# Nanobody recognition of a DUF4259 domain-containing protein

The target is a DUF4259 domain-containing protein from Corynebacterium. Its site combines an N-terminal loop with nearby helices, presenting both aromatic and acidic side chains. The binder is a 125-residue nanobody, numbered sequentially along its chain.

Target sequence: MGFWDVGPFDNSAALELVEDLRAGRFSLDVFRFRCAGSAAPDADDAAVVIALNALLTRPEERPAGIGEAELAEIDTAFNRSWLRKQAREILDAEHSSLYAHWEATGEAEEWVRATRGLTRILR

Starting nanobody: EVQLVESGGGLVEAGGSLRLSCVASGLTFSSYRMAWFRQVPGQEREFVSHISTRGGITYYADSVKGRFTISRDNAKNAMYLQMNELKPDDTAVYYCAAVRRGQGPPDVPGSYSFWGQGTQVTVSS

Computed backbone of the complex, before any changes:
Amino acid sequence: MGFWDVGPFDNSAALELVEDLRAGRFSLDVFRFRCAGSAAPDADDAAVVIALNALLTRPEERPAGIGEAELAEIDTAFNRSWLRKQAREILDAEHSSLYAHWEATGEAEEWVRATRGLTRILR
Amino acid sequence: EVQLVESGGGLVEAGGSLRLSCVASGLTFSSYRMAWFRQVPGQEREFVSHISTRGGITYYADSVKGRFTISRDNAKNAMYLQMNELKPDDTAVYYCAAVRRGQGPPDVPGSYSFWGQGTQVTVSS
């Protein structure tokens, strides 16, 4: 069971990220290195990018146990810029596996609407 | 106050069909993911099926896949379960459940905020 709705935490990859953040097991540097050599992340990695953008841009909607301490190493100008760029590429229909997934379900328009709001602060 | 009311249960012979309904009130239905669970006395509630807020994404337990179809009509505040090729092992109380988008996973009973009182389905052999 991978994606069950269009929200940033309505998927298994995002919930796993939240668990890893609570436990101090997530490193954005390691994640970014794994994504190197790809024009766009696969669907699960894209879901992590979108979830991270949501955590940074909507602090009032963070899952329980995710505060400033859990995000301290992630919340830098460099990392915000990188995450913003990745999210914009994920919303590009031409090369995004996650976009293609949502197109296949007929929910792409609703997903784009829900996700684009998370990237507006990145300007 | 939120209410979920199931209907459509009953007694049916093996191989038969039933259609369950769940009508919701007291919530903005289109903001809620919906699910069916079932329970046999003395056992934990078992996940049956889940449907997204718009209805475009559905999931089924392996034991019902291909036989059961979940659907929803947001204009009627209703969710449905079409159950075909019923087996004696499908005998249970069926519950509808609701949770807002953005909360926990679909197959965990603890994810859900609201539950109906259930409708009995009995499949005779």
């Amino acid at each position: 069971m991978g994606f069950w709705d269009v929200g940033p935490f309505d998927n298994s990859a995002a919930l796993e990220l939240v668990e890893d953040l609570r436990a101090g097991r997530f490193s954005l540097d390691v994640f970014r290195f794994r994504c190197a050599g790809s024009a766009a992340p696969d669907a699960d990695d894209a879901a992590v990018v979108i979830a991270l953008n949501a955590l940074l841009t909507r602090p009032e909607e963070r899952p329980a146990g995710i505060g400033e301490a859990e995000l301290a190493e992630i919340d830098t100008a460099f990392n915000r810029s990188w995450l913003r760029k990745q999210a914009r590429e994920i919303l590009d229909a031409e090369h995004s596996s996650l976009y293609a997934h949502w197109e296949a379900t007929g929910e792409a328009e609703e997903w784009v609407r829900a996700t684009r709001g998370l990237t507006r602060i990145l300007r | 106050e939120v209410q979920l009311v199931e209907s459509g249960g009953g007694l049916v012979e093996a191989g038969g069909s039933l259609r369950l309904s769940c009508v919701a009130s007291g919530l903005t239905f289109s903001s809620y993911r919906m699910a069916w669970f079932r329970q046999v006395p003395g056992q934990e509630r078992e996940f049956v099926s889940h449907i997204s807020t718009r209805g475009g994404i559905t999931y089924y337990a392996d034991s019902v896949k291909g036989r059961f179809t979940i659907s929803r009509d947001n204009a009627k505040n209703a969710m449905y379960l079409q159950m075909n090729e019923l087996k004696p092992d499908d005998t249970a109380v069926y519950y509808c459940a609701a949770v807002r988008r953005g909360q926990g996973p679909p197959d965990v009973p603890g994810s859900y905020s609201f539950w109906g009182q259930g409708t009995q389905v009995t499949v005779s052999s």

All structures and outcomes here are computed, and none has been tested experimentally. Each variant adds one mutation to the current lead, the best design so far, and is compared with it.

## Around the target's Trp4 and Asp5

R33A, in CDR1, is predicted to destabilize the complex. The binder's Arg33 lies against target Trp4 and Asp5, whereas alanine only grazes Asp5, and binder Pro105 also loses contact with Trp4. A methyl group may leave too much space beside the aromatic ring.

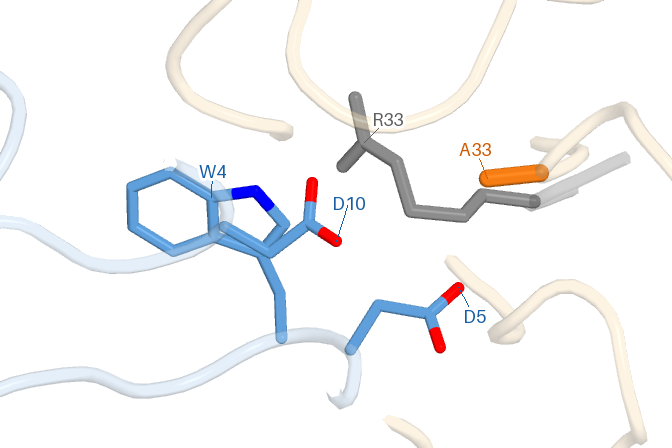
R33A near target Trp4, Asp5 and Asp10, with the old side chain in gray, the new one in orange and target residues in blue. In every panel, a dashed line is a polar contact in that particular model; the text goes by what most predictions agree on, which may be fewer bonds.

R101Y, in CDR3, leaves predicted affinity about the same. Arginine's contact with target Asp5 gives way to a faint tyrosine contact with Asp10. Binder Arg33 gains a salt bridge to target Asp10 while binder Pro105 leaves Trp4, changes that may offset each other.

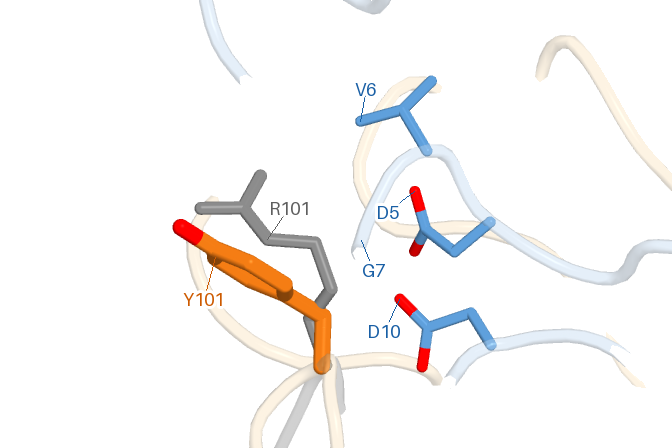
R101Y near target Asp5, Val6, Gly7 and Asp10.

I57M, in CDR2, makes no appreciable difference in the model. Methionine keeps isoleucine's contacts with target Trp4, Asp5 and Trp102 and adds Phe3. However, binder Arg54 loses its salt bridge to target Glu107 and sits near the target's like-charged Arg113, perhaps cancelling any benefit.

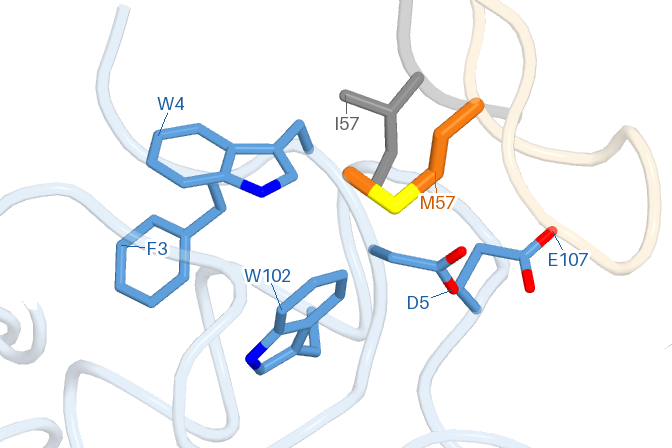
I57M with target Phe3, Trp4, Asp5, Trp102 and Glu107.

R33V is predicted to be neutral. Like alanine, valine gives up target Trp4 and only brushes Asp5. Here the binder's Pro105 stays on Trp4 and its His50 loses contact instead. Valine's extra bulk may help, but the contacts do not clearly explain why it fares better than alanine.

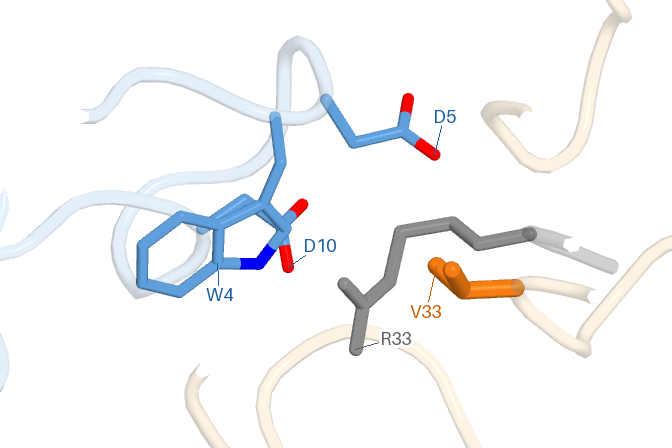
R33V near target Trp4, Asp5 and Asp10.

## CDR2 and the helical glutamates

With R54K, expected affinity is essentially unchanged. The binder's Arg54 forms salt bridges with target Glu107 and Glu110, while lysine merely rests against Glu110. These bridges apparently contribute little, as often happens when charged groups must shed water to pair.

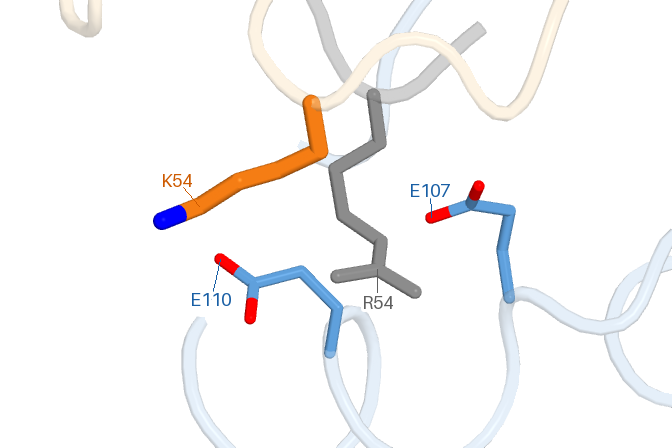
R54K beside target Glu107 and Glu110.

R54S is expected to enhance affinity. Serine replaces both salt bridges with a hydrogen bond to target Glu107, and binder Arg33 gains a bridge to target Asp10. A short polar side chain may let the loops settle more favorably than a long cation does. This variant becomes the current lead.

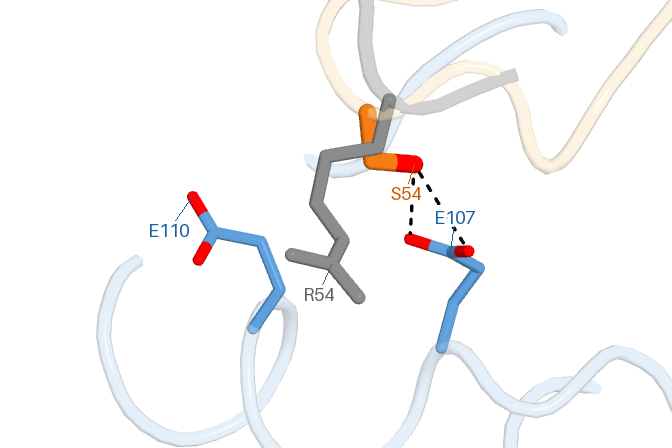
R54S beside target Glu107 and Glu110.

S54P gives a predicted loss. Proline touches target Glu107 and Glu110 but cannot donate serine's hydrogen bond, and a new bond from the backbone of binder Gly56 to Glu107 does not make up the difference. The missing hydroxyl or proline's constrained backbone could be responsible, and Ser54 is retained.

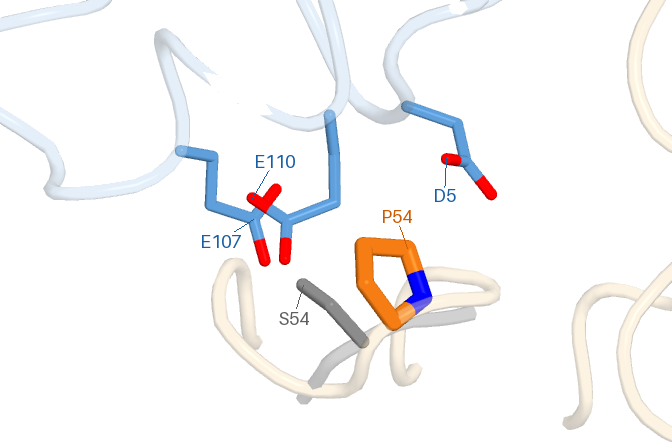
S54P with target Asp5, Glu107 and Glu110.

## The target's N terminus

Y59V, in CDR2, has little predicted effect. Tyrosine covers target Met1, Phe3 and Trp4 and hydrogen-bonds to the Phe3 backbone, whereas valine makes no lasting contact. Binder Arg101 picks up a contact with target Asp10, but the contacts do not really explain why so large a loss is tolerated.

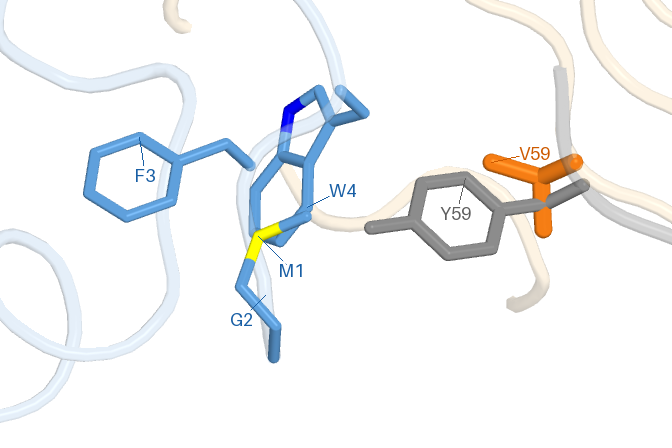
Y59V beside target Met1, Gly2, Phe3 and Trp4.

The CDR3 variant D107K is less likely to bind, by the model. The binder's Asp107 touches target Met1, and lysine has no persistent partner. Losing that contact may matter, as may placing a positive charge near the start of the target chain.

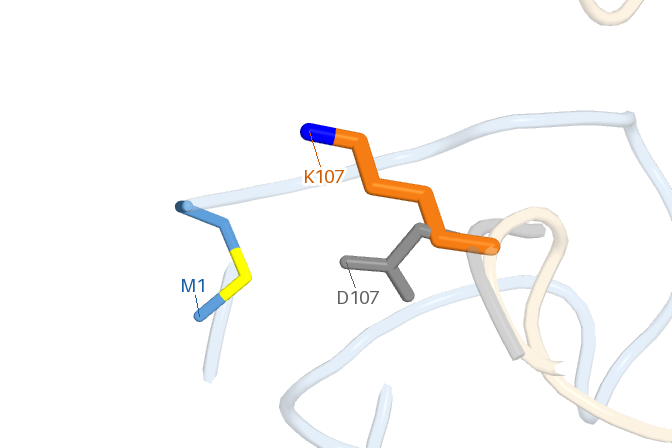
D107K near target Met1.

## The cluster surrounding Asp5

T53N, in CDR2, is predicted to destabilize the complex severely. Threonine nestles against target Asp5 and hydrogen-bonds to it through both backbone and side chain. Asparagine keeps only the backbone bond and turns to target Glu110. The binder's Arg101 also loses target Asp5 and Val6, and its Pro105 loses Trp4, suggesting that the disturbance spreads to CDR3.

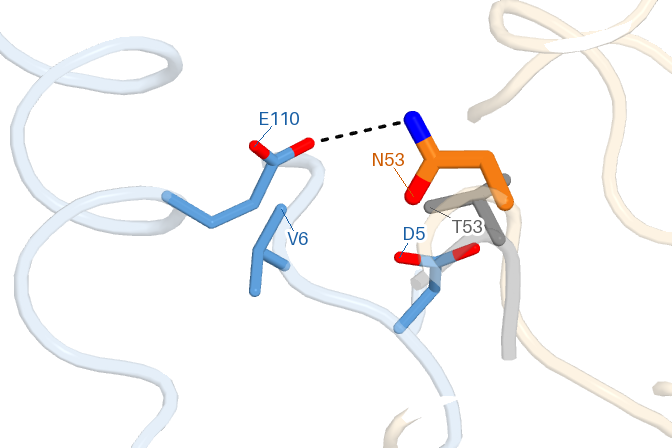
T53N with target Asp5, Val6 and Glu110.

S52K, also in CDR2, produces a large predicted loss. Serine sits directly against target Asp5, and with lysine the model finds no reliable arrangement of the complex. Although its charge complements the site, lysine is probably too long for this space.

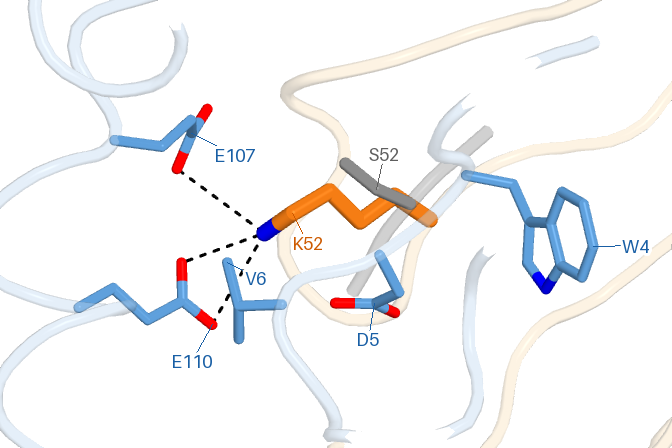
S52K near target Trp4, Asp5, Val6, Glu107 and Glu110.

R33K is expected to reduce affinity sharply. Lysine preserves the contact with target Asp5 and the salt bridge to Asp10, but both it and binder Pro105 lose Trp4. Charge alone therefore seems insufficient. Both unfavorable mutations at this position detach Pro105 from Trp4, while the tolerated valine does not, although valine was tested in an earlier lead.

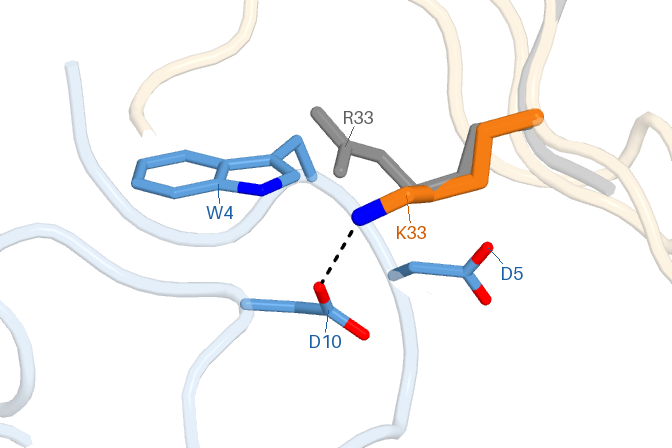
R33K near target Trp4, Asp5 and Asp10.

I57H is predicted to weaken the complex. In the current lead, isoleucine touches target Trp4, Asp5, Trp102 and Glu107. Histidine keeps both tryptophans, exchanges Asp5 for Thr105 and hydrogen-bonds to Glu107, while binder Tyr59 comes away from target Met1 and Phe3. The rigid ring may shift the loop unfavorably, since losing Tyr59 contacts was itself tolerated in Y59V.

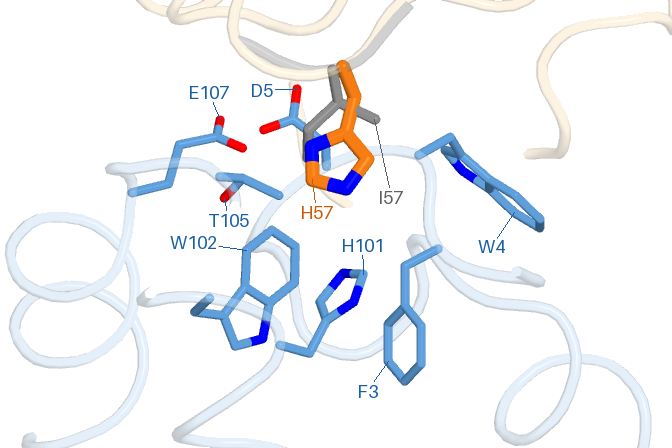
I57H among target Phe3, Trp4, Asp5, Trp102, Thr105 and Glu107.

R101K brings neither a predicted gain nor a loss. The binder's Arg101 now touches target Asp5 and Val6 and forms a salt bridge with Glu110, whereas lysine only skims Asp5, Asp10 and Glu110. Together with the tyrosine variant, this suggests a permissive position.

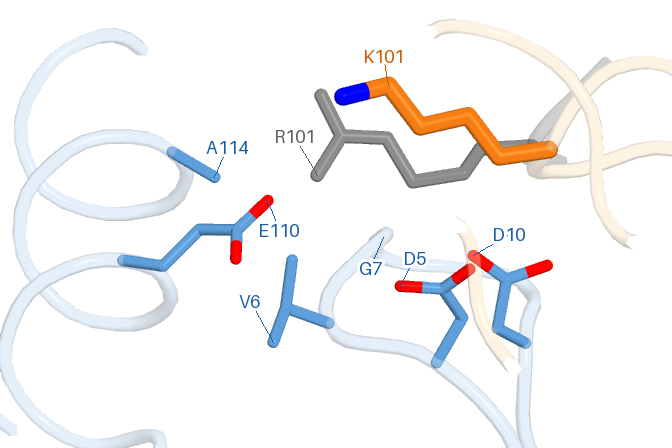
R101K near target Asp5, Val6, Asp10 and Glu110.

T53K leaves the modelled stability roughly level. Lysine keeps the backbone bond and close contact with target Asp5 and replaces threonine's side-chain hydrogen bond with a salt bridge. Binder Arg101 loses target Asp5, Val6 and Glu110 at no evident net cost. The contrast with asparagine suggests that the side chain at position 53 needs to stay engaged with Asp5.

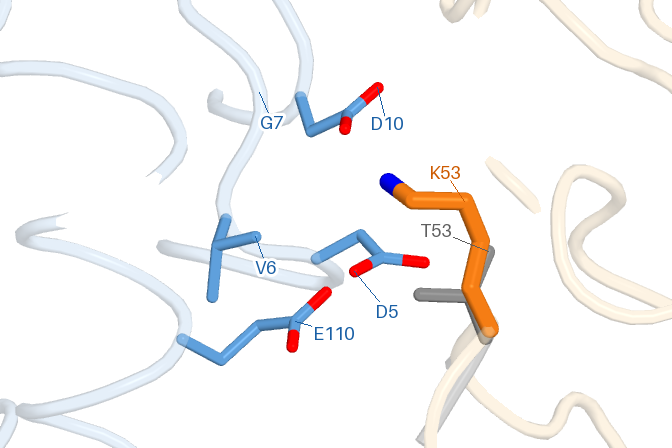
T53K with target Asp5, Val6, Asp10 and Glu110.

S52D is far less likely to bind, according to the model. Aspartate touches target Asp5 as serine does, but brings negative charge close to both Asp5 and Glu107. Binder Arg33 loses its bridge to target Asp10, although the backbone of binder Gly56 gains a bond to Glu107. Repulsion is the likely cause, and the failure of both charged replacements points to a small, neutral residue here.

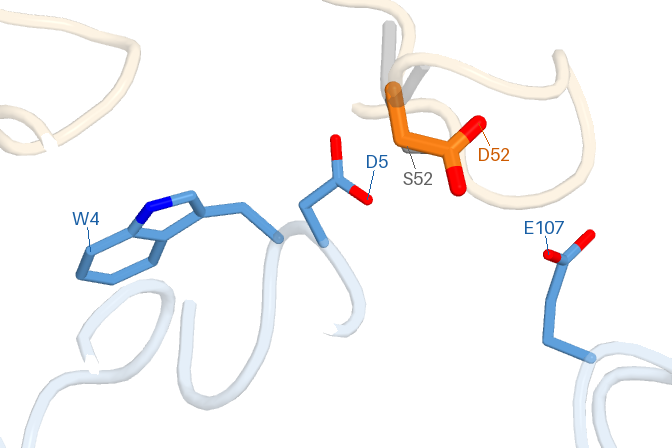
S52D near target Trp4, Asp5 and Glu107.

## The flanks of Trp4

I57T is predicted to stabilize the complex. Threonine gives up isoleucine's contacts with target Asp5 and Trp102, stays against Trp4 and hydrogen-bonds to Glu107. The binder's Ser52 gains a hydrogen bond to target Glu107, its Thr53 gains one to Glu110, and its Ser54 draws against Glu107. Histidine also bonds to Glu107, so threonine's advantage probably includes a compact shape that lets CDR2 approach the helix. This variant becomes the current lead.

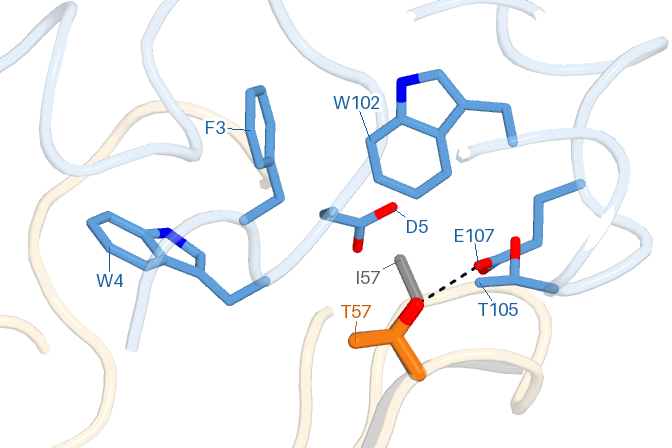
I57T among target Phe3, Trp4, Asp5, Trp102, Thr105 and Glu107.

D107P is expected to leave affinity about where it is, and is not carried forward. Proline touches target Met1 just as the binder's aspartate does. A negative charge thus appears dispensable, and the contact that lysine loses may be the more relevant feature.

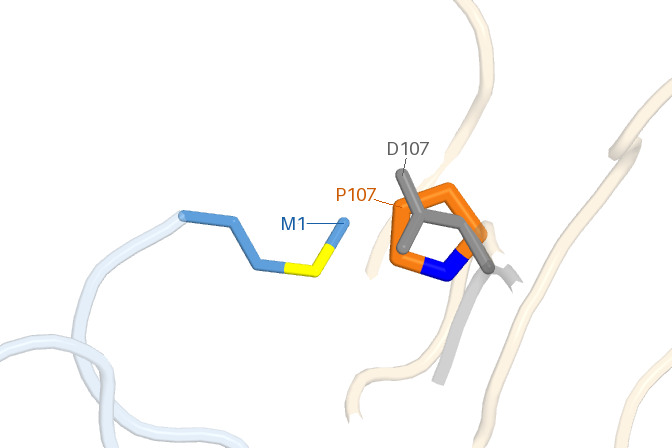
D107P near target Met1.

## What the target wants from a binder

The best design carries R54S and I57T. It has a confidently modelled interface and a large predicted gain over the starting nanobody.

Final nanobody: EVQLVESGGGLVEAGGSLRLSCVASGLTFSSYRMAWFRQVPGQEREFVSHISTSGGTTYYADSVKGRFTISRDNAKNAMYLQMNELKPDDTAVYYCAAVRRGQGPPDVPGSYSFWGQGTQVTVSS

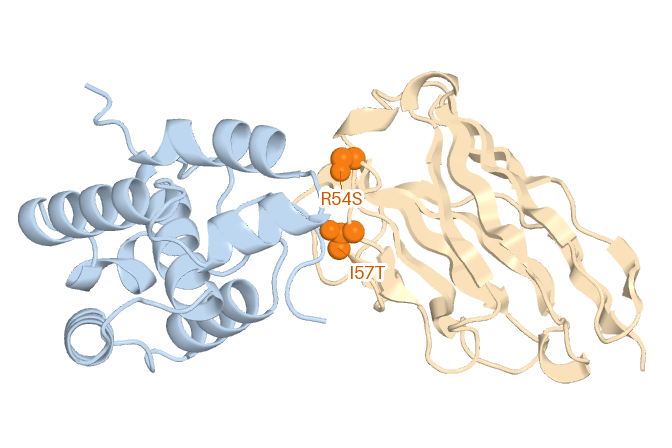
The whole final complex, with the target in pale blue, the binder in pale orange and the side chains changed by R54S and I57T as orange spheres.

The predictions favor short hydroxyl-bearing side chains in CDR2, facing the target's acidic residues. The binder's Ser52, Ser54 and Thr57 all hydrogen-bond to target Glu107, while its Thr53 bonds to Asp5 and Glu110. Position 52 appears to need a small, uncharged residue, and position 53 one that engages Asp5, as threonine and lysine do.

Target Trp4 provides the aromatic center, surrounded by the binder's Arg33, His50, Thr57, Tyr59, Pro105 and Pro106. Arginine suits position 33, where it reaches target Trp4, Asp5 and Asp10, though valine is tolerated in the starting design. Binder positions 59 and 101 accept the replacements tried despite their contacts, and position 107 accepts aspartate or proline against target Met1.

The model disfavors lysine or aspartate at binder position 52, asparagine at 53, proline at 54, histidine at 57, alanine or lysine at 33, and lysine at 107. Although the site is acidic, no mutation that adds positive charge yields a predicted gain. The predictions instead favor compact hydrogen-bond donors at the carboxylates and an intact cover over Trp4.